A lone tyrosine stands out on the target's binding site, the only aromatic residue in a mostly helical, largely nonpolar surface. The target is an RNA polymerase sigma factor 70 region 4 type 2 domain-containing protein from Actinomycetes, and the sequence here may be just one domain of it.

Target sequence: MSGAEDSRAEALQRLPAVYSVVLRLRDAGLPEHVIAERVGVEPEAVGPMLVVAEAKLAAVRGEDAPG

The binder is a nanobody of 126 residues, which starts as: EVQLVESGGGLVQAGGSLRLFCAASGFTDGPYTTAWLRQAPGKRREWVADIFTSGLTIYADSVKDRFTISRDNAKNTVSLQMNSLKPEDTAIYFCARQDLERSGGKYSLKNGPEYWGQGTQVTVSS

Structure prediction before any mutation:
């Protein structure tokens, strides 16, 4: 629980800020239209942004994993 | 057949500009993202910029305000305008495309691999 969440929080800090923000807001339970308003994008953009943000998060964590 | 082909690389002096192109063929319609990434000798591959179907663009801090990613849907190309080039920008530049799918109002990664071009060399001399 705590260790995995700490690693995720550190990985989120390594993402471009907008990707980190949309993931944090989604994790907090906010619906996509609210997320769109907060980050200043069209509501239709949030779904694709979240999918890409997850892929980038996985890539960042994978770069650290083999150690 | 699905292909991405990069072009526009070359040798340029510091302070100069180059425009890279990523030509896509064989893809079906649908939402996607195109990214530019780069890899310098002896370093890990580094993300540079994304463009979404919506037109949204996002940049790495190291290139923000110097590089511009754009898309020409009529020509099925994505370009990267690189201004104020520095020796540190020397790298092989790749474009990569990740298709998405929408089912039941939700987006997900389309099943299958992310597609990559073969790369184009950019060399910035001081």
């Amino acid at each position: 629980m705590s260790g995995a969440e700490d690693s995720r929080a550190e990985a989120l800090q390594r993402l471009p800020a907008v990707y980190s923000v949309v993931l944090r807001l989604r994790d907090a339970g906010l619906p996509e239209h609210v997320i769109a308003e907060r980050v200043g994008v069209e509501p239709e953009a949030v779904g694709p942004m979240l999918v890409v943000a997850e892929a980038k998060l996985a890539a960042v964590r994978g770069e650290d994993a083999p150690g | 057949e699905v292909q991405l082909v990069e072009s526009g690389g070359g040798l340029v002096q510091a302070g100069g500009s180059l425009r890279l192109f990523c030509a896509a063929s064989g893809f079906t319609d649908g939402p996607y993202t195109t990214a530019w990434l780069r890899q310098a000798p002896g370093k890990r591959r580094e993300w540079v910029a994304d463009i979404f179907t919506s037109g949204l663009t996002i940049y790495a801090d190291s290139v923000k305000d110097r590089f511009t990613i754009s898309r020409d849907n009529a020509k099925n190309t994505v370009s990267l305008q690189m201004n104020s080039l520095k020796p540190e920008d020397t790298a092989i530049y790749f474009c990569a495309r990740q298709d998405l799918e929408r089912s039941g109002g939700k987006y997900s990664l389309k099943n299958g691999p992310e597609y990559w071009g073969q790369g184009t060399q950019v060399t910035v001399s001081s």

Numbering runs sequentially along each chain and follows no antibody scheme. Every verdict on binding rests on a computed assessment of a predicted structure, so neither structures nor outcomes are measured. Each round mutates the best design so far, called the parent.

Does predicted binding survive D50K intact?

Result: No, it weakens sharply. In the parent, D50 of CDR2 forms a hydrogen bond with the target's Y19 and a salt bridge with its K56. With lysine there, the nanobody cannot be placed reliably on the target. The likely cause is that a positive charge now faces another positive charge, turning attraction into repulsion.

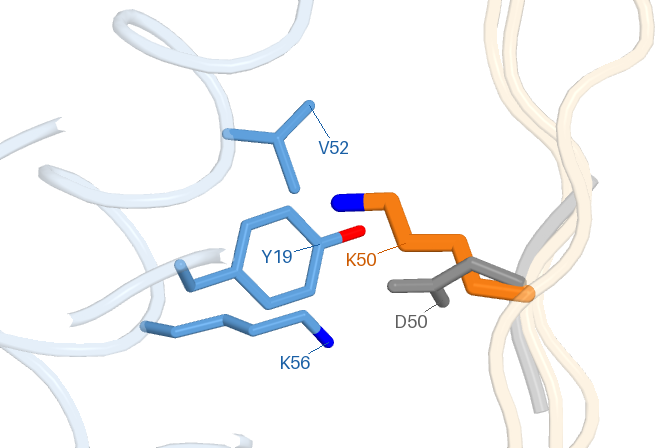
D50K, overlaid on the parent's pose, with the old side chain in gray, the new one in orange and target residues Y19, V52 and K56 in blue. In every panel, a dashed line is a polar contact in that particular model; a bond that most other predictions lack is treated as absent in the text.

Is the I58R variant predicted to be worse at binding the target than the parent?

Result: Yes, far worse. I58 in CDR2 rests against the target's V18 and Y19, and the variant yields no trustworthy model of the complex. This nonpolar patch probably has little to offer a long, charged arginine, which is costly to take out of water.

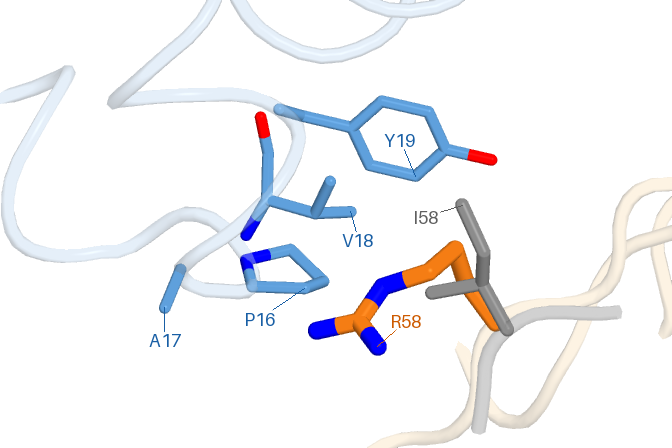
I58R beside target residues P16, A17, V18 and Y19.

Is modelled binding to the target preserved in the Y107V variant?

Result: No, it is reduced. Y107 in CDR3 lies against the target's G47 and P48, whereas valine reaches only P48. Glycine and proline offer a shallow surface that a broad ring can cover, and the small valine appears to leave part of it bare.

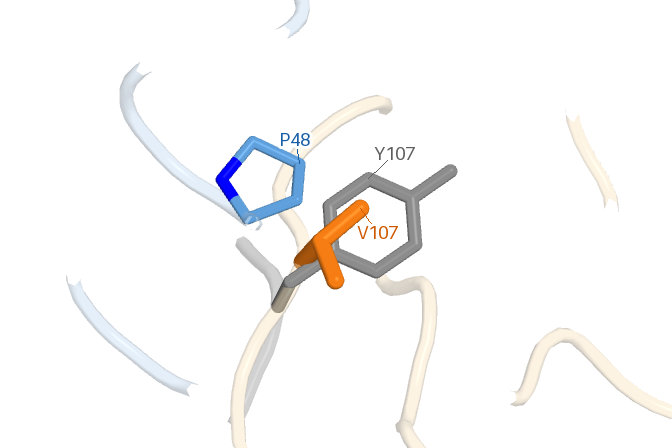
Y107V with target residue P48, the parent overlaid on the variant's pose.

Does predicted binding come through D50E intact?

Result: Yes, intact, though with no gain, so the parent keeps D50. Glutamate makes the same hydrogen bond to the target's Y19 and the same salt bridge to its K56. Set beside the lysine variant, this suggests that the negative carboxylate is what matters, and that an extra carbon of length can be accommodated.

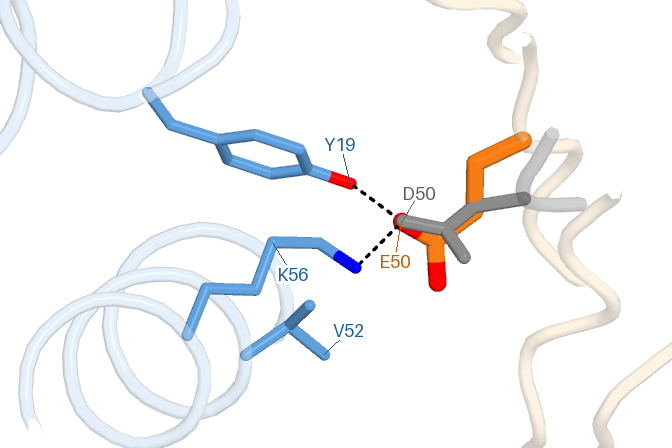
D50E with target residues Y19, V52 and K56.

Is the T33V variant expected to bind less well than the parent?

Result: No, it is predicted to bind better, and T33V is carried forward. Residue 33 in CDR1 touches the target's V52 both before and after. Valine has nearly the shape of threonine, with a methyl in place of the hydroxyl, so the gain plausibly comes from giving a nonpolar neighbour a fully nonpolar partner.

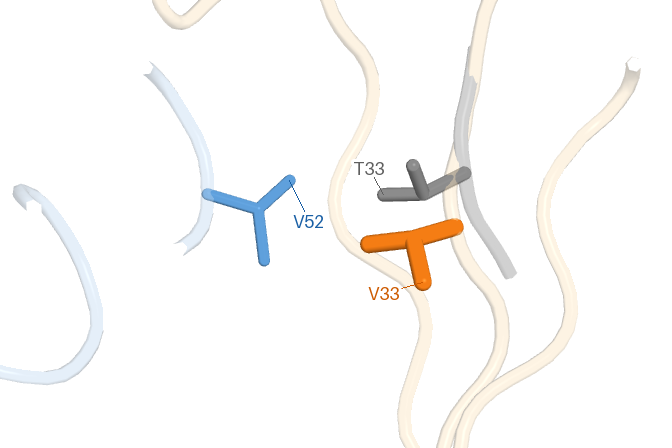
T33V next to target residue V52.

Is computed binding preserved in the F52I variant?

Result: No, it is reduced. F52 in CDR2 nestles among the target's Y19, P48, M49 and V52, and isoleucine keeps only the contact with M49. Both side chains are hydrophobic, so the loss points to the size and flat shape of the ring.

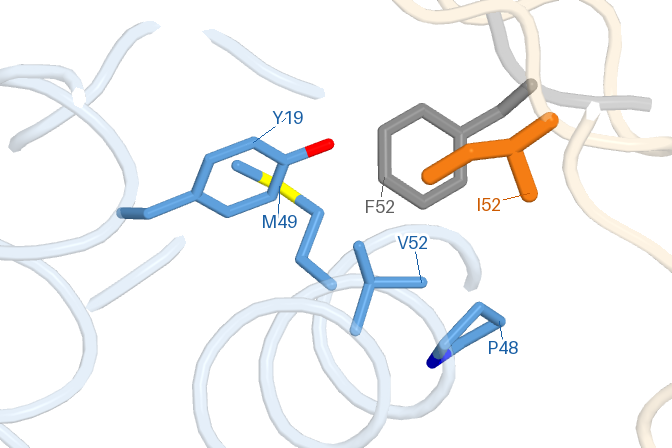
F52I among target residues Y19, P48, M49 and V52.

Does binding survive V33L intact in the prediction?

Result: No, it weakens. Leucine still meets the target's V52, so the contacts alone do not explain the drop. One reading of threonine, valine and leucine together is that this CDR1 position suits a side chain that is both nonpolar and compact.

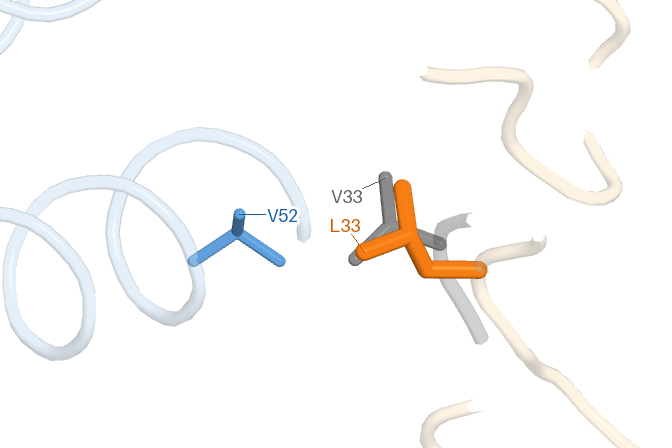
V33L next to target residue V52.

Is the F52V variant a poorer predicted binder than the parent?

Result: Yes, by a wide margin. The phenylalanine that spans the target's Y19, P48, M49 and V52 is gone, and no dependable binding arrangement emerges. Valine is smaller than isoleucine and fares worse, as would be expected if this space needs filling.

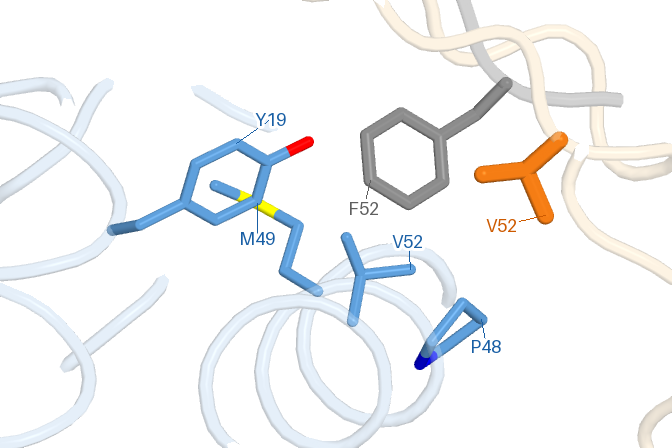
F52V with target residues Y19, P48, M49 and V52.

Is predicted binding to the target preserved in the R102Y variant?

Result: Yes, essentially preserved, and the parent stays as it is. Neither arginine nor tyrosine makes lasting contact with the target from this CDR3 position. That may be why so large a change in chemistry matters so little: a residue can belong to a binding loop and still lie outside the interface.

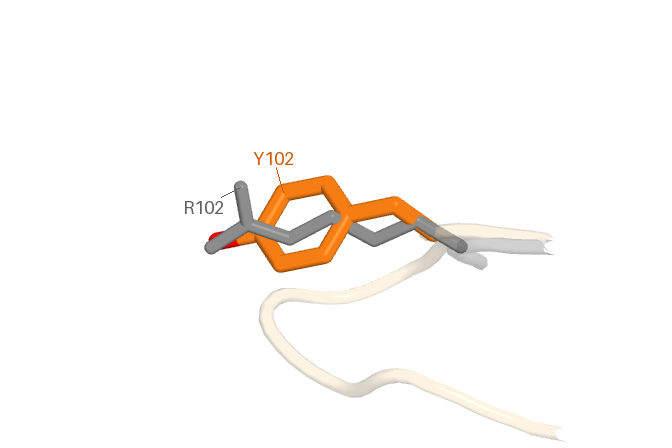
R102Y, with no target residue near enough to be drawn.

Does modelled binding survive E114I intact?

Result: Yes, and it improves, so E114I joins T33V in the parent. Neither the old nor the new side chain at this CDR3 position touches the target consistently, which leaves the gain unexplained by contacts. Trading a charge for a nonpolar group might alter how the loop settles, but that is conjecture.

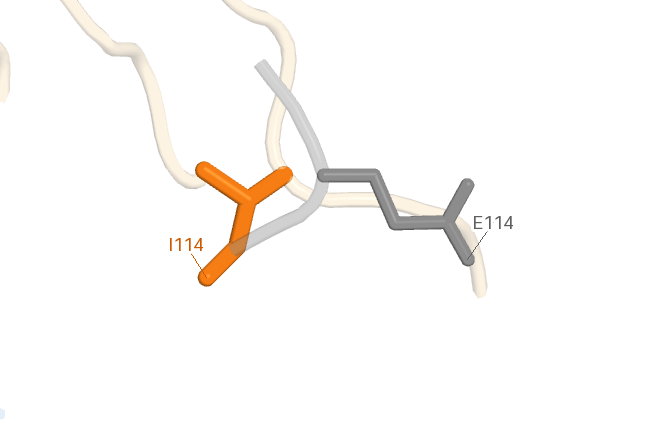
E114I, with no target residue close enough to appear.

Is the L109I variant predicted to bind worse than the parent?

Result: No, it is about equivalent, and L109 stays. Leucine at this CDR3 position touches the target's V51 and A55, while isoleucine, which branches closer to the backbone, touches only V51. In this parent, losing the A55 contact carries no evident cost.

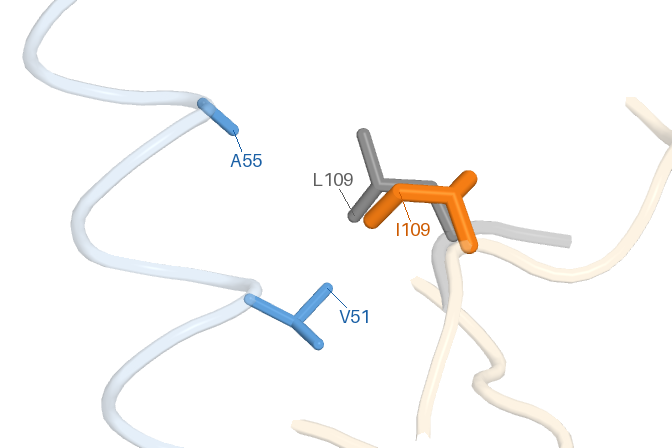
L109I beside target residues V51 and A55.

Is binding expected to be preserved in the F52E variant?

Result: No, predicted binding is greatly reduced. Where phenylalanine sits among the target's Y19, P48, M49 and V52, glutamate leaves the complex without a credible structure. Burying a charge in such nonpolar surroundings is probably expensive. An acid serves well at nearby position 50, but there it has a lysine to pair with.

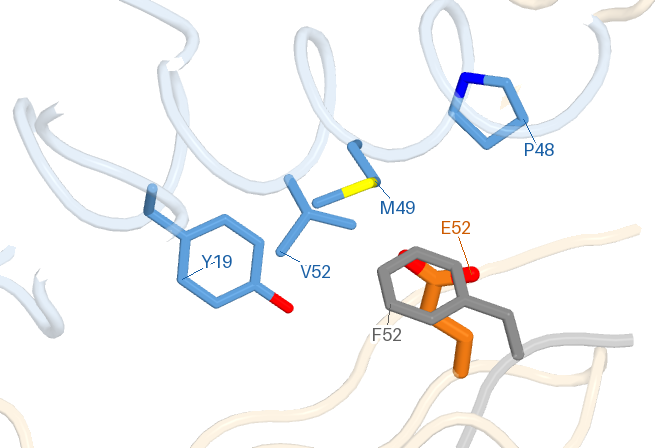
F52E with target residues Y19, P48, M49 and V52.

Does computed binding survive F52L intact?

Result: No, it weakens. Leucine holds on to the target's P48 but loses Y19, M49 and V52, and new packing between the binder's D50 and the target's Y19 does not make up the difference. Leucine and isoleucine each retain a different fragment of the ring's contacts, which suggests that neither is broad enough to replace it.

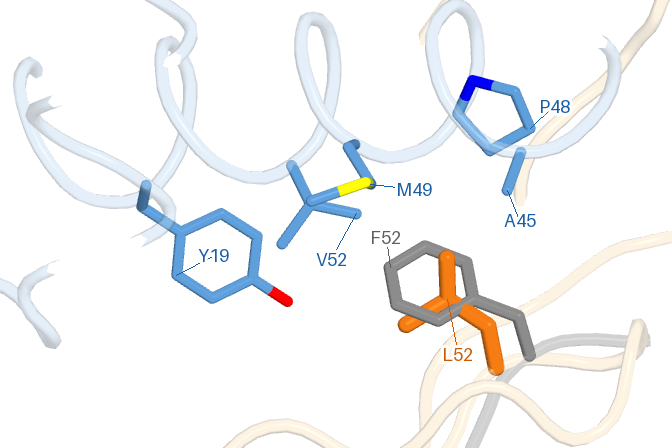
F52L among target residues Y19, A45, P48, M49 and V52.

Is the variant carrying both T53S and Q98M a worse predicted binder than the parent?

Result: No, it is better, and both mutations are carried forward. Residue 53 in CDR2 has no persistent target contact as either threonine or serine. Q98 in CDR3 has none either, but methionine, flexible and nonpolar, reaches the target's V52.

The nanobody also shifts on the target. Its framework residues R44 and E46 now lean on the target's R14, and its W47 forms a backbone-to-backbone hydrogen bond with that same arginine. In exchange, R44 gives up a salt bridge to the target's E63, and W47 leaves the target's P16. The methionine contact is a tempting explanation, but with paired mutations and a changed pose, neither mutation can be credited alone.

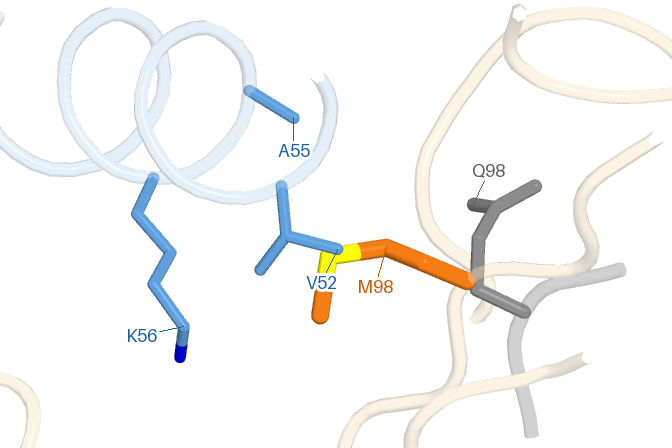
Q98M with target residues V52, A55 and K56.

Is predicted binding preserved when L109I is made in this new parent?

Result: No, this time it is reduced. Isoleucine again keeps the target's V51 and loses A55. Although the binder's M98 picks up A55, its E46 loses the target's R14, and its W47 loses both the hydrogen bond to R14 and a contact with the target's L15. The shifted pose may depend more on leucine, so a mutation that is neutral in one parent need not be neutral in another.

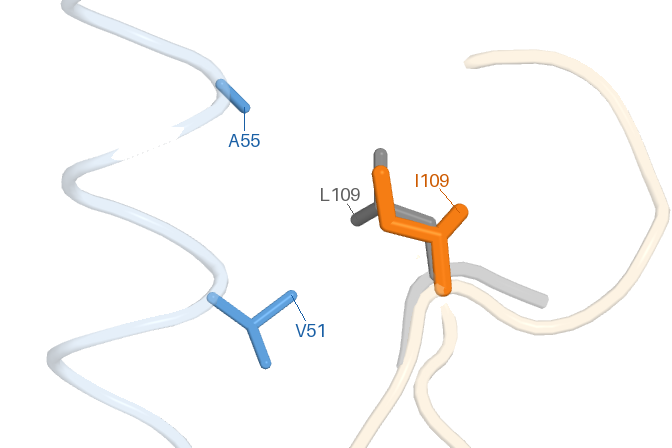
L109I with target residues V51 and A55.

Does modelled binding survive the reversion I114E intact?

Result: No, it weakens. In the current parent, I114 touches the target's A55, while glutamate finds no stable partner. The framework's packing and hydrogen bond with the target's R14 disappear too. The binder's R44 regains the target's E63, W47 returns to P16 and M98 gains A55, but these do not compensate. Isoleucine thus outdoes glutamate in both backgrounds, here perhaps because it suits the nonpolar alanine and supports the shifted pose.

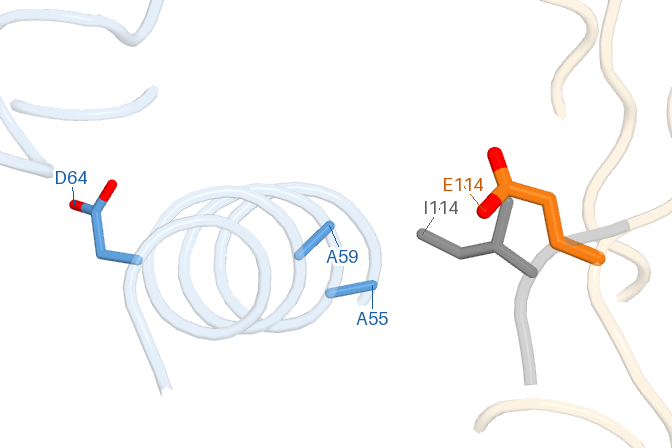
I114E near target residues A55, A59 and D64.

Is the P31I variant expected to be worse at binding than the parent?

Result: No, it is predicted to be equivalent, and P31 stays. Neither proline nor isoleucine engages the target steadily from this spot in CDR1. Elsewhere, the binder's I114 gains a contact with the target's D64, to no clear benefit.

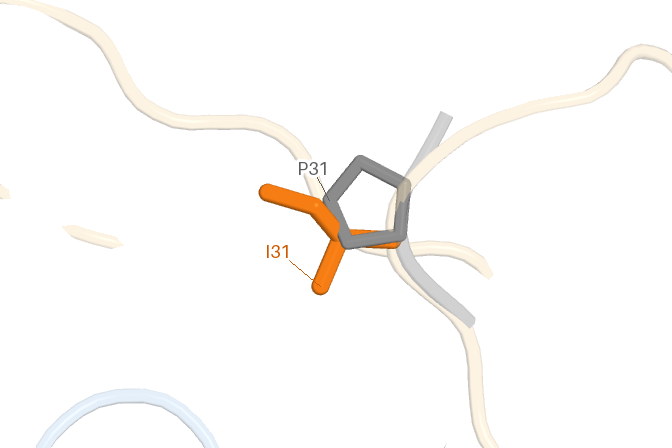
P31I, with no target residue near enough to be shown.

Is predicted binding preserved in the variant combining D50Y and I58F?

Result: No, it is greatly reduced, and the variant has no reliable placement on the target. In the parent, D50 touches and hydrogen-bonds to the target's Y19 and pairs with its K56, while I58 fits against the target's P16, V18, Y19 and M49. Tyrosine removes the negative charge, and both new rings may crowd the area around Y19. Either mutation, or both, could be responsible.

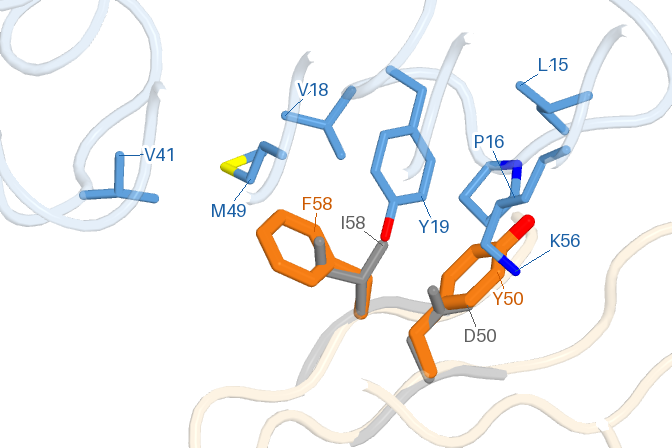
D50Y and I58F, overlaid on the parent's pose, with target residues L15, P16, V18, Y19, V41, M49 and K56.

The best design overall carries T33V, T53S, Q98M and E114I. It is predicted to bind far better than the starting nanobody, and its interface is modelled with confidence.

Final sequence: EVQLVESGGGLVQAGGSLRLFCAASGFTDGPYVTAWLRQAPGKRREWVADIFSSGLTIYADSVKDRFTISRDNAKNTVSLQMNSLKPEDTAIYFCARMDLERSGGKYSLKNGPIYWGQGTQVTVSS

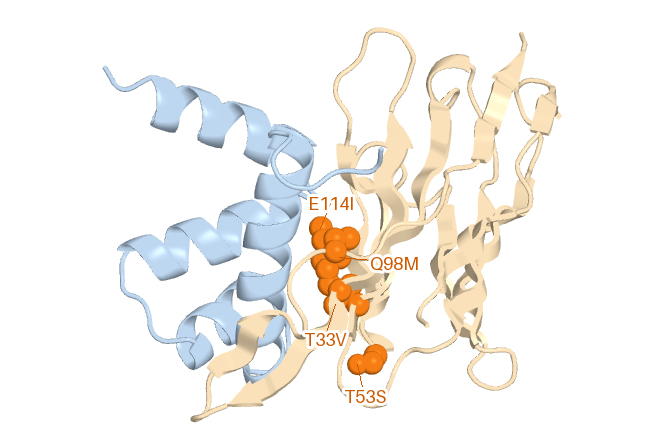
The whole final complex, with the target in pale blue, the binder in pale orange and the side chains that differ from the start as orange spheres.

What, then, does this target want from a binder? The predictions favor a CDR2 arranged around the target's Y19. That means an acid at binder position 50, either aspartate or glutamate, to engage the target's Y19 and K56, and phenylalanine at 52 to span Y19, P48, M49 and V52. Isoleucine at 58 covers the nonpolar patch by the target's V18.

Around this core, the predictions favor nonpolar side chains fitted to the target's helix from G47 to A55: a compact valine at binder position 33, tyrosine at 107, leucine at 109 and isoleucine at 114. Methionine at 98 is supported only in company with serine at 53. The binder's L56 and L100 and framework residues such as W47 and W116 also form part of the modelled interface, though no round tests them.

The changes to avoid, by these predictions, are a positive charge at binder position 50 or 58, an acid at 52 or 114, a smaller aliphatic residue in place of the ring at 52 or 107, the bulkier leucine at 33, and aromatic rings at 50 and 58 together. Even among hydrophobic side chains, size and shape appear to decide which ones this surface accepts.